Fitting a helical minibinder to mRNA interferase

This site on mRNA interferase asks a binder to handle two kinds of chemistry at once. Its strands expose hydrocarbon side chains, which can be buried away from water, while charged and polar groups lie close by and are costly to cover without a partner. The structures and outcomes described here all come from computation, not measurement, and may be mistaken.

Target sequence: MKRGYVYLANLNPTKGAEINKIRPVVIVSNDINNQYADTVTIVPITSGNVQKIYPFEVKIPKDIANLDKDSKAKANQIRTIDKSRIVKEIGKLPDDITKKIEYAISVHLDLNIG

Starting design: GGYTEEESEDVRDLKYWIGRLARKIEDAEELIRVLEKILSMTEFPEVRAKLREHLRRARRRARQ

A model of the two together, with the target as the first chain:
């Protein structure tokens, strides 16, 4: 499992407004964690409501990472999951989109970026 | 009765990914593992039926 790659993952069960179902996710944890830990940290990808992109979200145009629809990564739904939830690698994000996701995470977590 | 709008979208999305994975994964044993994993994760009868159909075909390929 590698940072910046998109996987199909099971996000069920969830509570309340948490993003659920089997869906694409991008791994955002570092590759030392990804190699040695039992968990990875992901950001979910949705094709819903892609006309509105908040600062903690990143647009992913269709055909990027083998996604067939315009999508967005929702960094406000960042989650650490057990690796057993990962079904299959489906693609890789370009570095520029991965950098935008890093920025969106920093916005969501109110990290000092400048 | 029936599926909610959200559940209907979930069913469509899962059927799409199952079809795409079945075309993309050429190794029959890998495809069986992937499809069995998805089958363990969903309760939607339409999705389970589609998974079982693809599993039957993949299992036949693996025995050849």
């Amino acid at each position: 499992m590698k940072r910046g790659y998109v996987y199909l993952a099971n996000l069920n069960p969830t509570k309340g407004a948490e993003i659920n179902k089997i869906r694409p996710v991008v791994i955002v944890s570092n590759d030392i964690n990804n190699q040695y830990a039992d968990t990875v940290t992901i950001v979910p990808i949705t094709s819903g409501n892609v006309q509105k992109i908040y600062p903690f979200e990143v647009k992913i145009p269709k055909d990027i990472a083998n996604l067939d629809k315009d999508s967005k990564a929702k960094a406000n739904q960042i989650r650490t999951i057990d690796k057993s939830r990962i079904v299959k690698e489906i693609g890789k994000l370009p570095d520029d989109i991965t950098k935008k996701i890093e920025y969106a995470i920093s916005v969501h977590l109110d990290l000092n970026i400048g | 009765g029936g599926y909610t709008e959200e559940e209907s979208e979930d069913v469509r999305d899962l059927k799409y990914w199952i079809g795409r994975l079945a075309r993309k994964i050429e190794d029959a044993e890998e495809l069986i593992r992937v499809l069995e994993k998805i089958l363990s994760m969903t309760e939607f009868p339409e999705v389970r039926a589609k998974l079982r159909e693809h599993l039957r075909r993949a299992r036949r390929r693996a025995r050849q």

The starting design is a 64-residue minibinder that meets the target mainly through its first two helices. Each new design carries a single edit and is compared with the incumbent, the best design so far.

The first edit is A to R at position 49, and predicted affinity is essentially unchanged. Neither side chain, in the binder's third helix, makes steady contact with the target, so the added charge has no evident partner. Binder M41 gains a contact with target R85, to no clear benefit, and the edit is dropped.

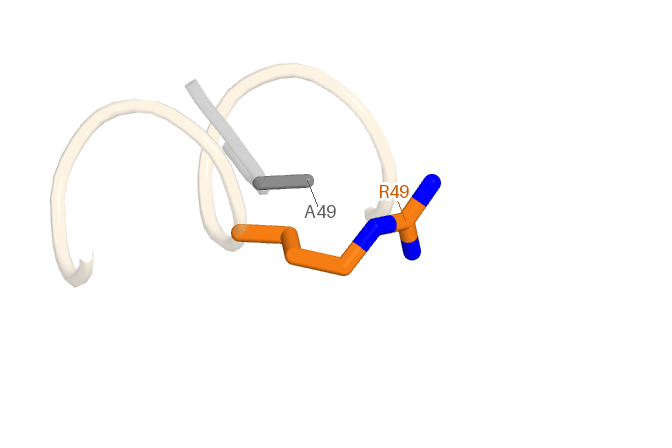
A to R at position 49, with no target residue near enough to draw; close-ups show the old side chain in gray, the new in orange and target residues in blue. Each close-up shows one of several predicted models, with close polar atoms joined by dashes; the text counts only contacts that most of the models share.

With D to A at position 13, the design is predicted to bind more weakly. D13, in the first helix, forms salt bridges with target K21 and K69. The variant has no reliable pose, but a methyl group cannot pair with lysine, so lost charge pairing is the likely cost.

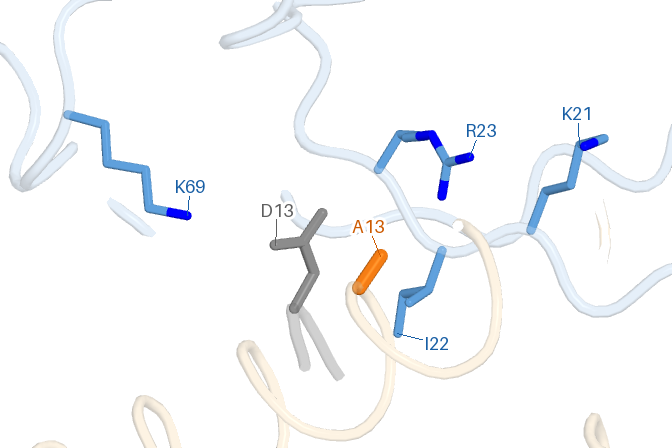
D to A at position 13, with target K21, I22, R23 and K69.

Changing L to Q at position 21 gives a poorer predicted binder. L21, in the first helix, rests against target K88, whose side chain is hydrocarbon up to its charged tip. The variant cannot be placed with confidence; a polar amide is probably less suited to this surface.

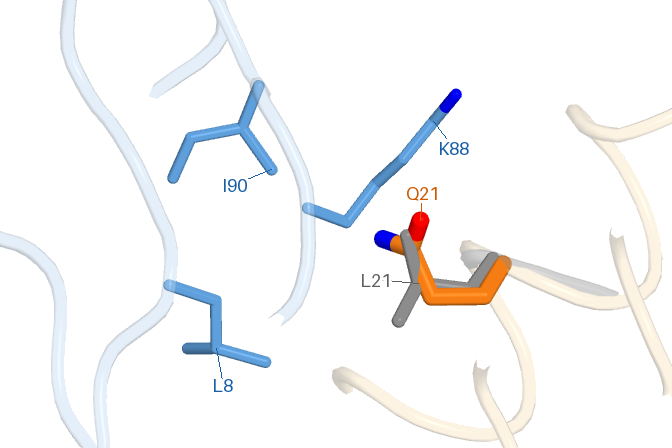
L to Q at position 21, laid onto the earlier design's pose, with target L8, K88 and I90.

For I to V at position 25, the predicted effect is neutral. I25, in the loop after the first helix, also leans on target K88, whereas the shorter valine only grazes it. That extra reach seems to matter little, and the incumbent stays.

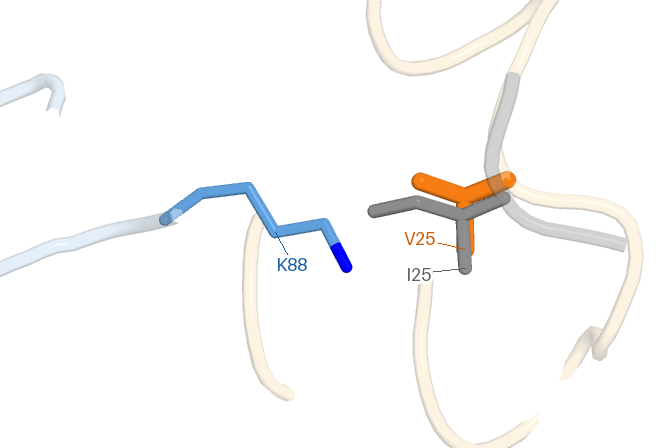
I to V at position 25, with target K88.

After E to V at position 6, predicted affinity is much lower. E6, early in the first helix, has no steady target contact and the variant's pose is uncertain, so contacts do not explain the drop. Valine's low helix propensity might contribute, as might losing an acid near a positively charged part of the target.

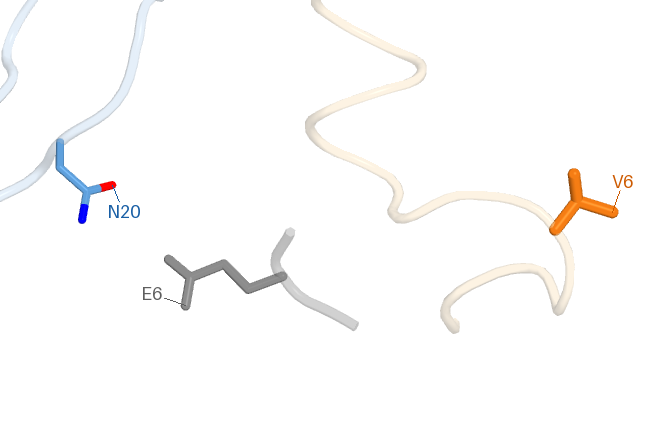
E to V at position 6, laid onto the earlier design's pose, with target N20.

The design with I to L at position 38 underperforms in silico. I38, in the second helix, fits against target V87, while the leucine variant settles into no dependable pose. The two side chains are equal in size and similarly nonpolar, which suggests that the position of the branch matters.

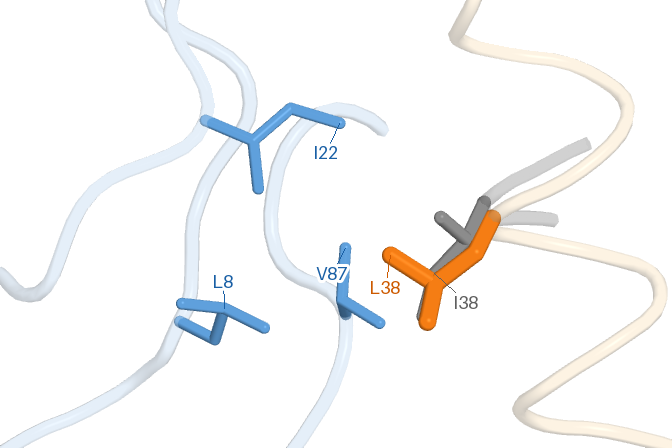
I to L at position 38, with target L8, I22 and V87.

For D to L at position 10, the predicted effect is negative. D10, in the first helix, lies against target K21 and forms a salt bridge with it. How the variant docks is unclear, but leucine cannot supply that charge pairing.

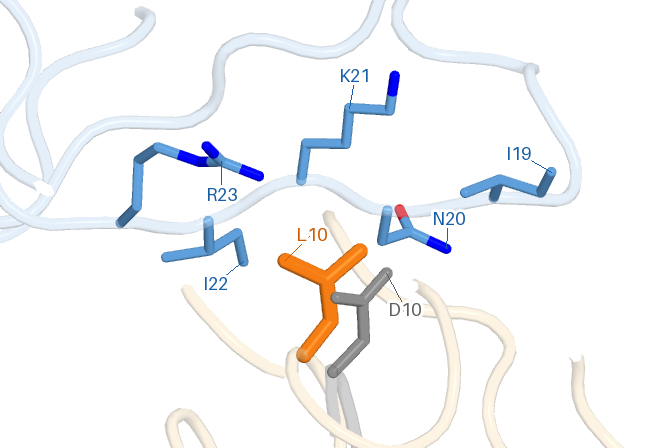
D to L at position 10, with target I19, N20, K21, I22 and R23.

Next comes E to Q at position 30, which is predicted to bind more weakly. E30 reaches from the second helix to form a salt bridge with target K88. No trustworthy pose emerges for the variant, but glutamine keeps nearly the same shape, pointing to charge as the useful feature.

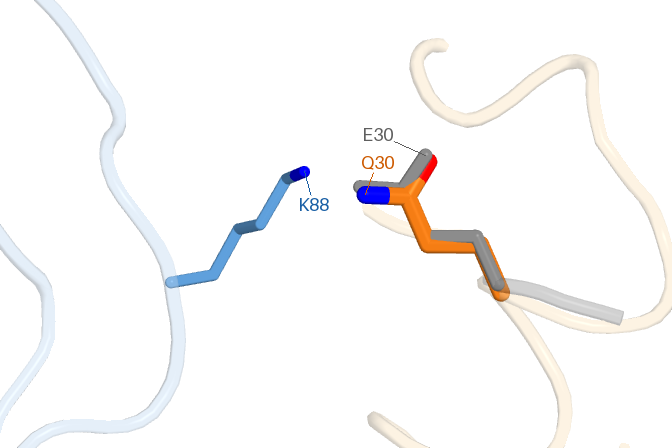
E to Q at position 30, with target K88.

Editing K to L at position 37 yields a far poorer predicted binder. K37, in the second helix, donates hydrogen bonds to the backbone of target S84 and I86. Leucine's side chain has no donor, which may be why the variant lacks a well-defined pose.

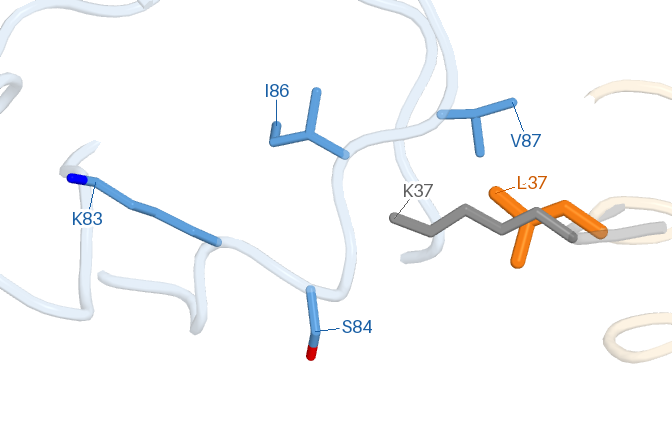
K to L at position 37, with target K83, S84, I86 and V87.

With D to W at position 10, predicted affinity is lower. The salt bridge to target K21 is again impossible, and the pose is again uncertain. Since leucine and tryptophan differ greatly in size and both lose ground, the missing carboxylate is the simplest shared explanation.

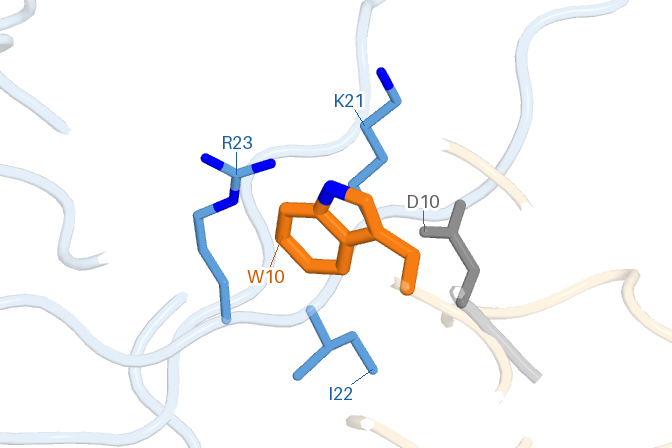
D to W at position 10, with target K21, I22 and R23.

The design with R to Y at position 20 is predicted to bind much more tightly. R20, in the first helix, touches target N66 and hydrogen bonds to its side chain and backbone. Y20 keeps the backbone bond and lies against target D68 and I90. Tyrosine plausibly suits this mixed surface because it combines a broad ring with a hydrogen-bonding hydroxyl.

The pose also shifts, so the gain may not be entirely local. Binder Y16 reaches target K69, binder L21 reaches target L8, and binder R23 forms a salt bridge with target D68. Meanwhile binder D13 loses target K69, and binder M41 loses target I22. This design becomes the incumbent, and Y20 is carried forward.

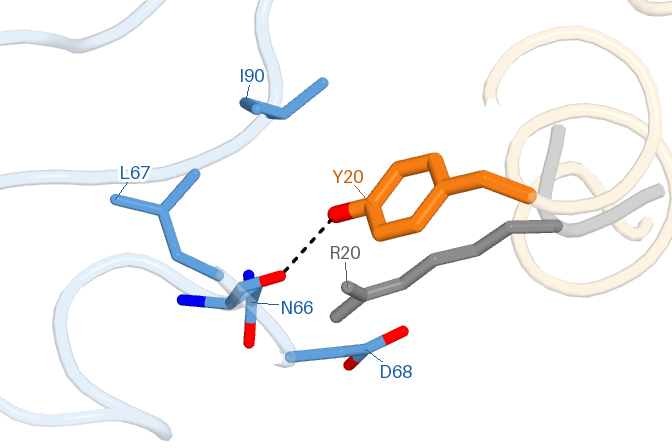
R to Y at position 20, with target N66, L67, D68 and I90.

For W to F at position 17, the predicted effect is strongly negative. In the incumbent, W17 in the first helix covers target L8 and P24. F17 touches both and adds target I22, so the contacts alone do not account for the loss. The larger indole may fill this hydrophobic patch more completely.

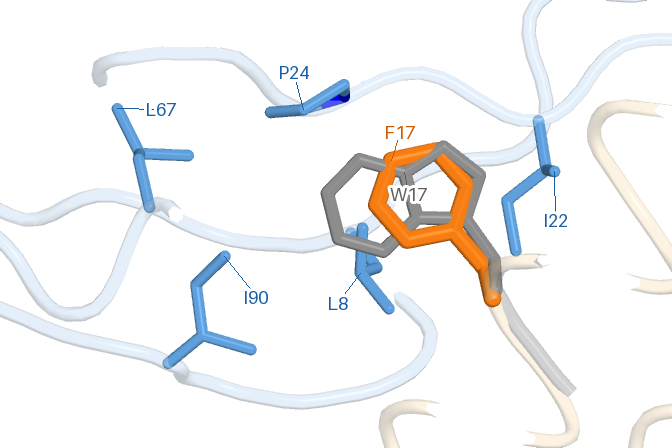
W to F at position 17, with target L8, I22, P24, L67 and I90.

Changing D to E at position 13 leaves predicted affinity about level. In the shifted pose, D13 forms a salt bridge with target R23, while E13 lies against that arginine without one. Retaining negative charge may be enough here, which would also fit the loss with alanine. D13 stays.

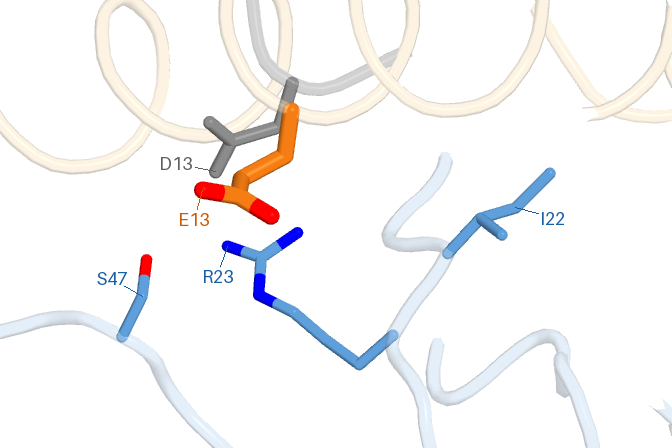
D to E at position 13, with target I22, R23 and S47.

A to R at position 49, now made alongside Y20, again performs like the incumbent in silico. Both side chains still lack a steady target contact, and alanine is retained.

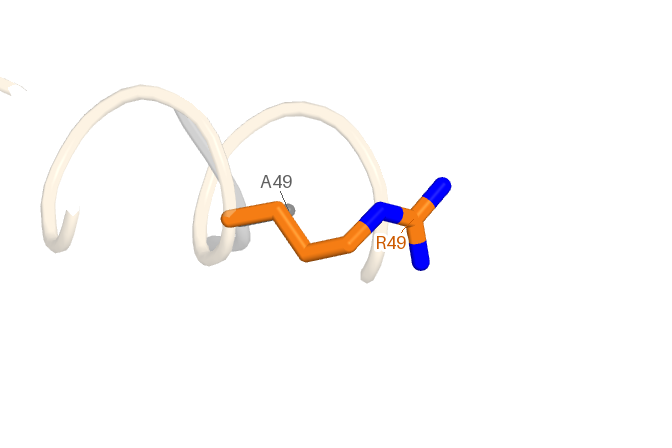
A to R at position 49, with no target residue close enough to be shown.

With F to Y at position 44, the design is neither a better nor a poorer predicted binder. F44, in the loop after the second helix, brushes target I19 and N20, and Y44 brushes only N20. The added hydroxyl appears to find little to do at this edge, and it is not kept.

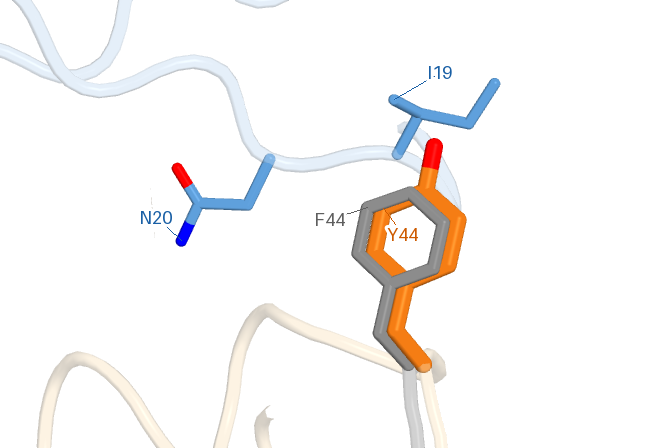
F to Y at position 44, with target I19 and N20.

The design with L to F at position 21 outperforms the incumbent in silico. Both side chains contact target L8 and K88, but the broader ring probably covers their hydrocarbon better, consistent with the loss seen for polar glutamine.

The pose moves again. Binder D13 regains its salt bridge with target K69, binder Y16 moves from target K69 to D68, and binder Y20 trades its hydrogen bond with the backbone of target N66 for one with the side chain. Binder D10 loses a salt bridge with target R23. F21 joins Y20 in the new incumbent.

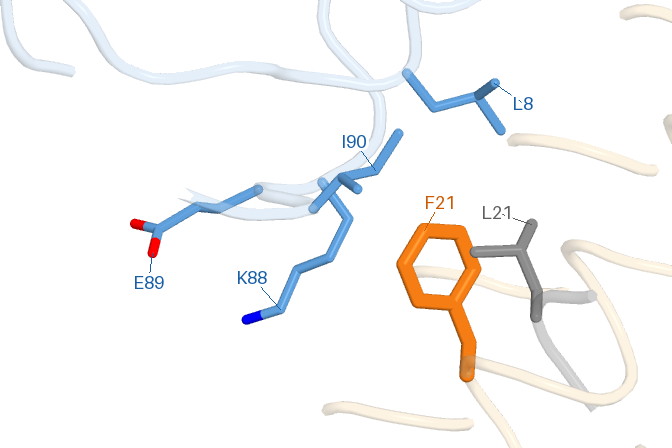
L to F at position 21, with target L8, K88, E89 and I90.

That design is the best overall. Carrying R to Y at position 20 and L to F at position 21, it has a confidently modelled interface and is predicted to bind far more tightly than the start.

Final design: GGYTEEESEDVRDLKYWIGYFARKIEDAEELIRVLEKILSMTEFPEVRAKLREHLRRARRRARQ

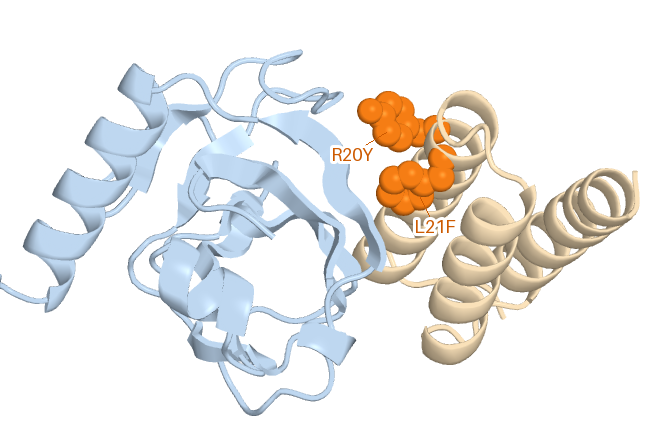
The whole final complex, with the target in pale blue, the binder in pale orange and side chains that differ from the start as orange spheres.

Against this target, the predictions favor an aromatic center on the binder's first helix. In the final model, W17 covers target L8, P24, L67 and I90, and F21 lies against target L8 and K88. Y20 hydrogen bonds to target N66 and the backbone of target I90. On the second helix, the predictions favor isoleucine at position 38, against target V87, and lysine at position 37, bonding to the backbone of target S84 and I86.

Around this center, they favor acids facing the target's lysines: binder E6 and D10 near K21, D13 near K69 and E30 near K88. Binder positions 25, 44 and 49 tolerate the edits tried, as does position 13 if it stays acidic. The predictions argue against neutralizing those acids, removing the donor at position 37, shrinking the ring at 17, making 21 polar or treating leucine as equivalent to isoleucine at 38.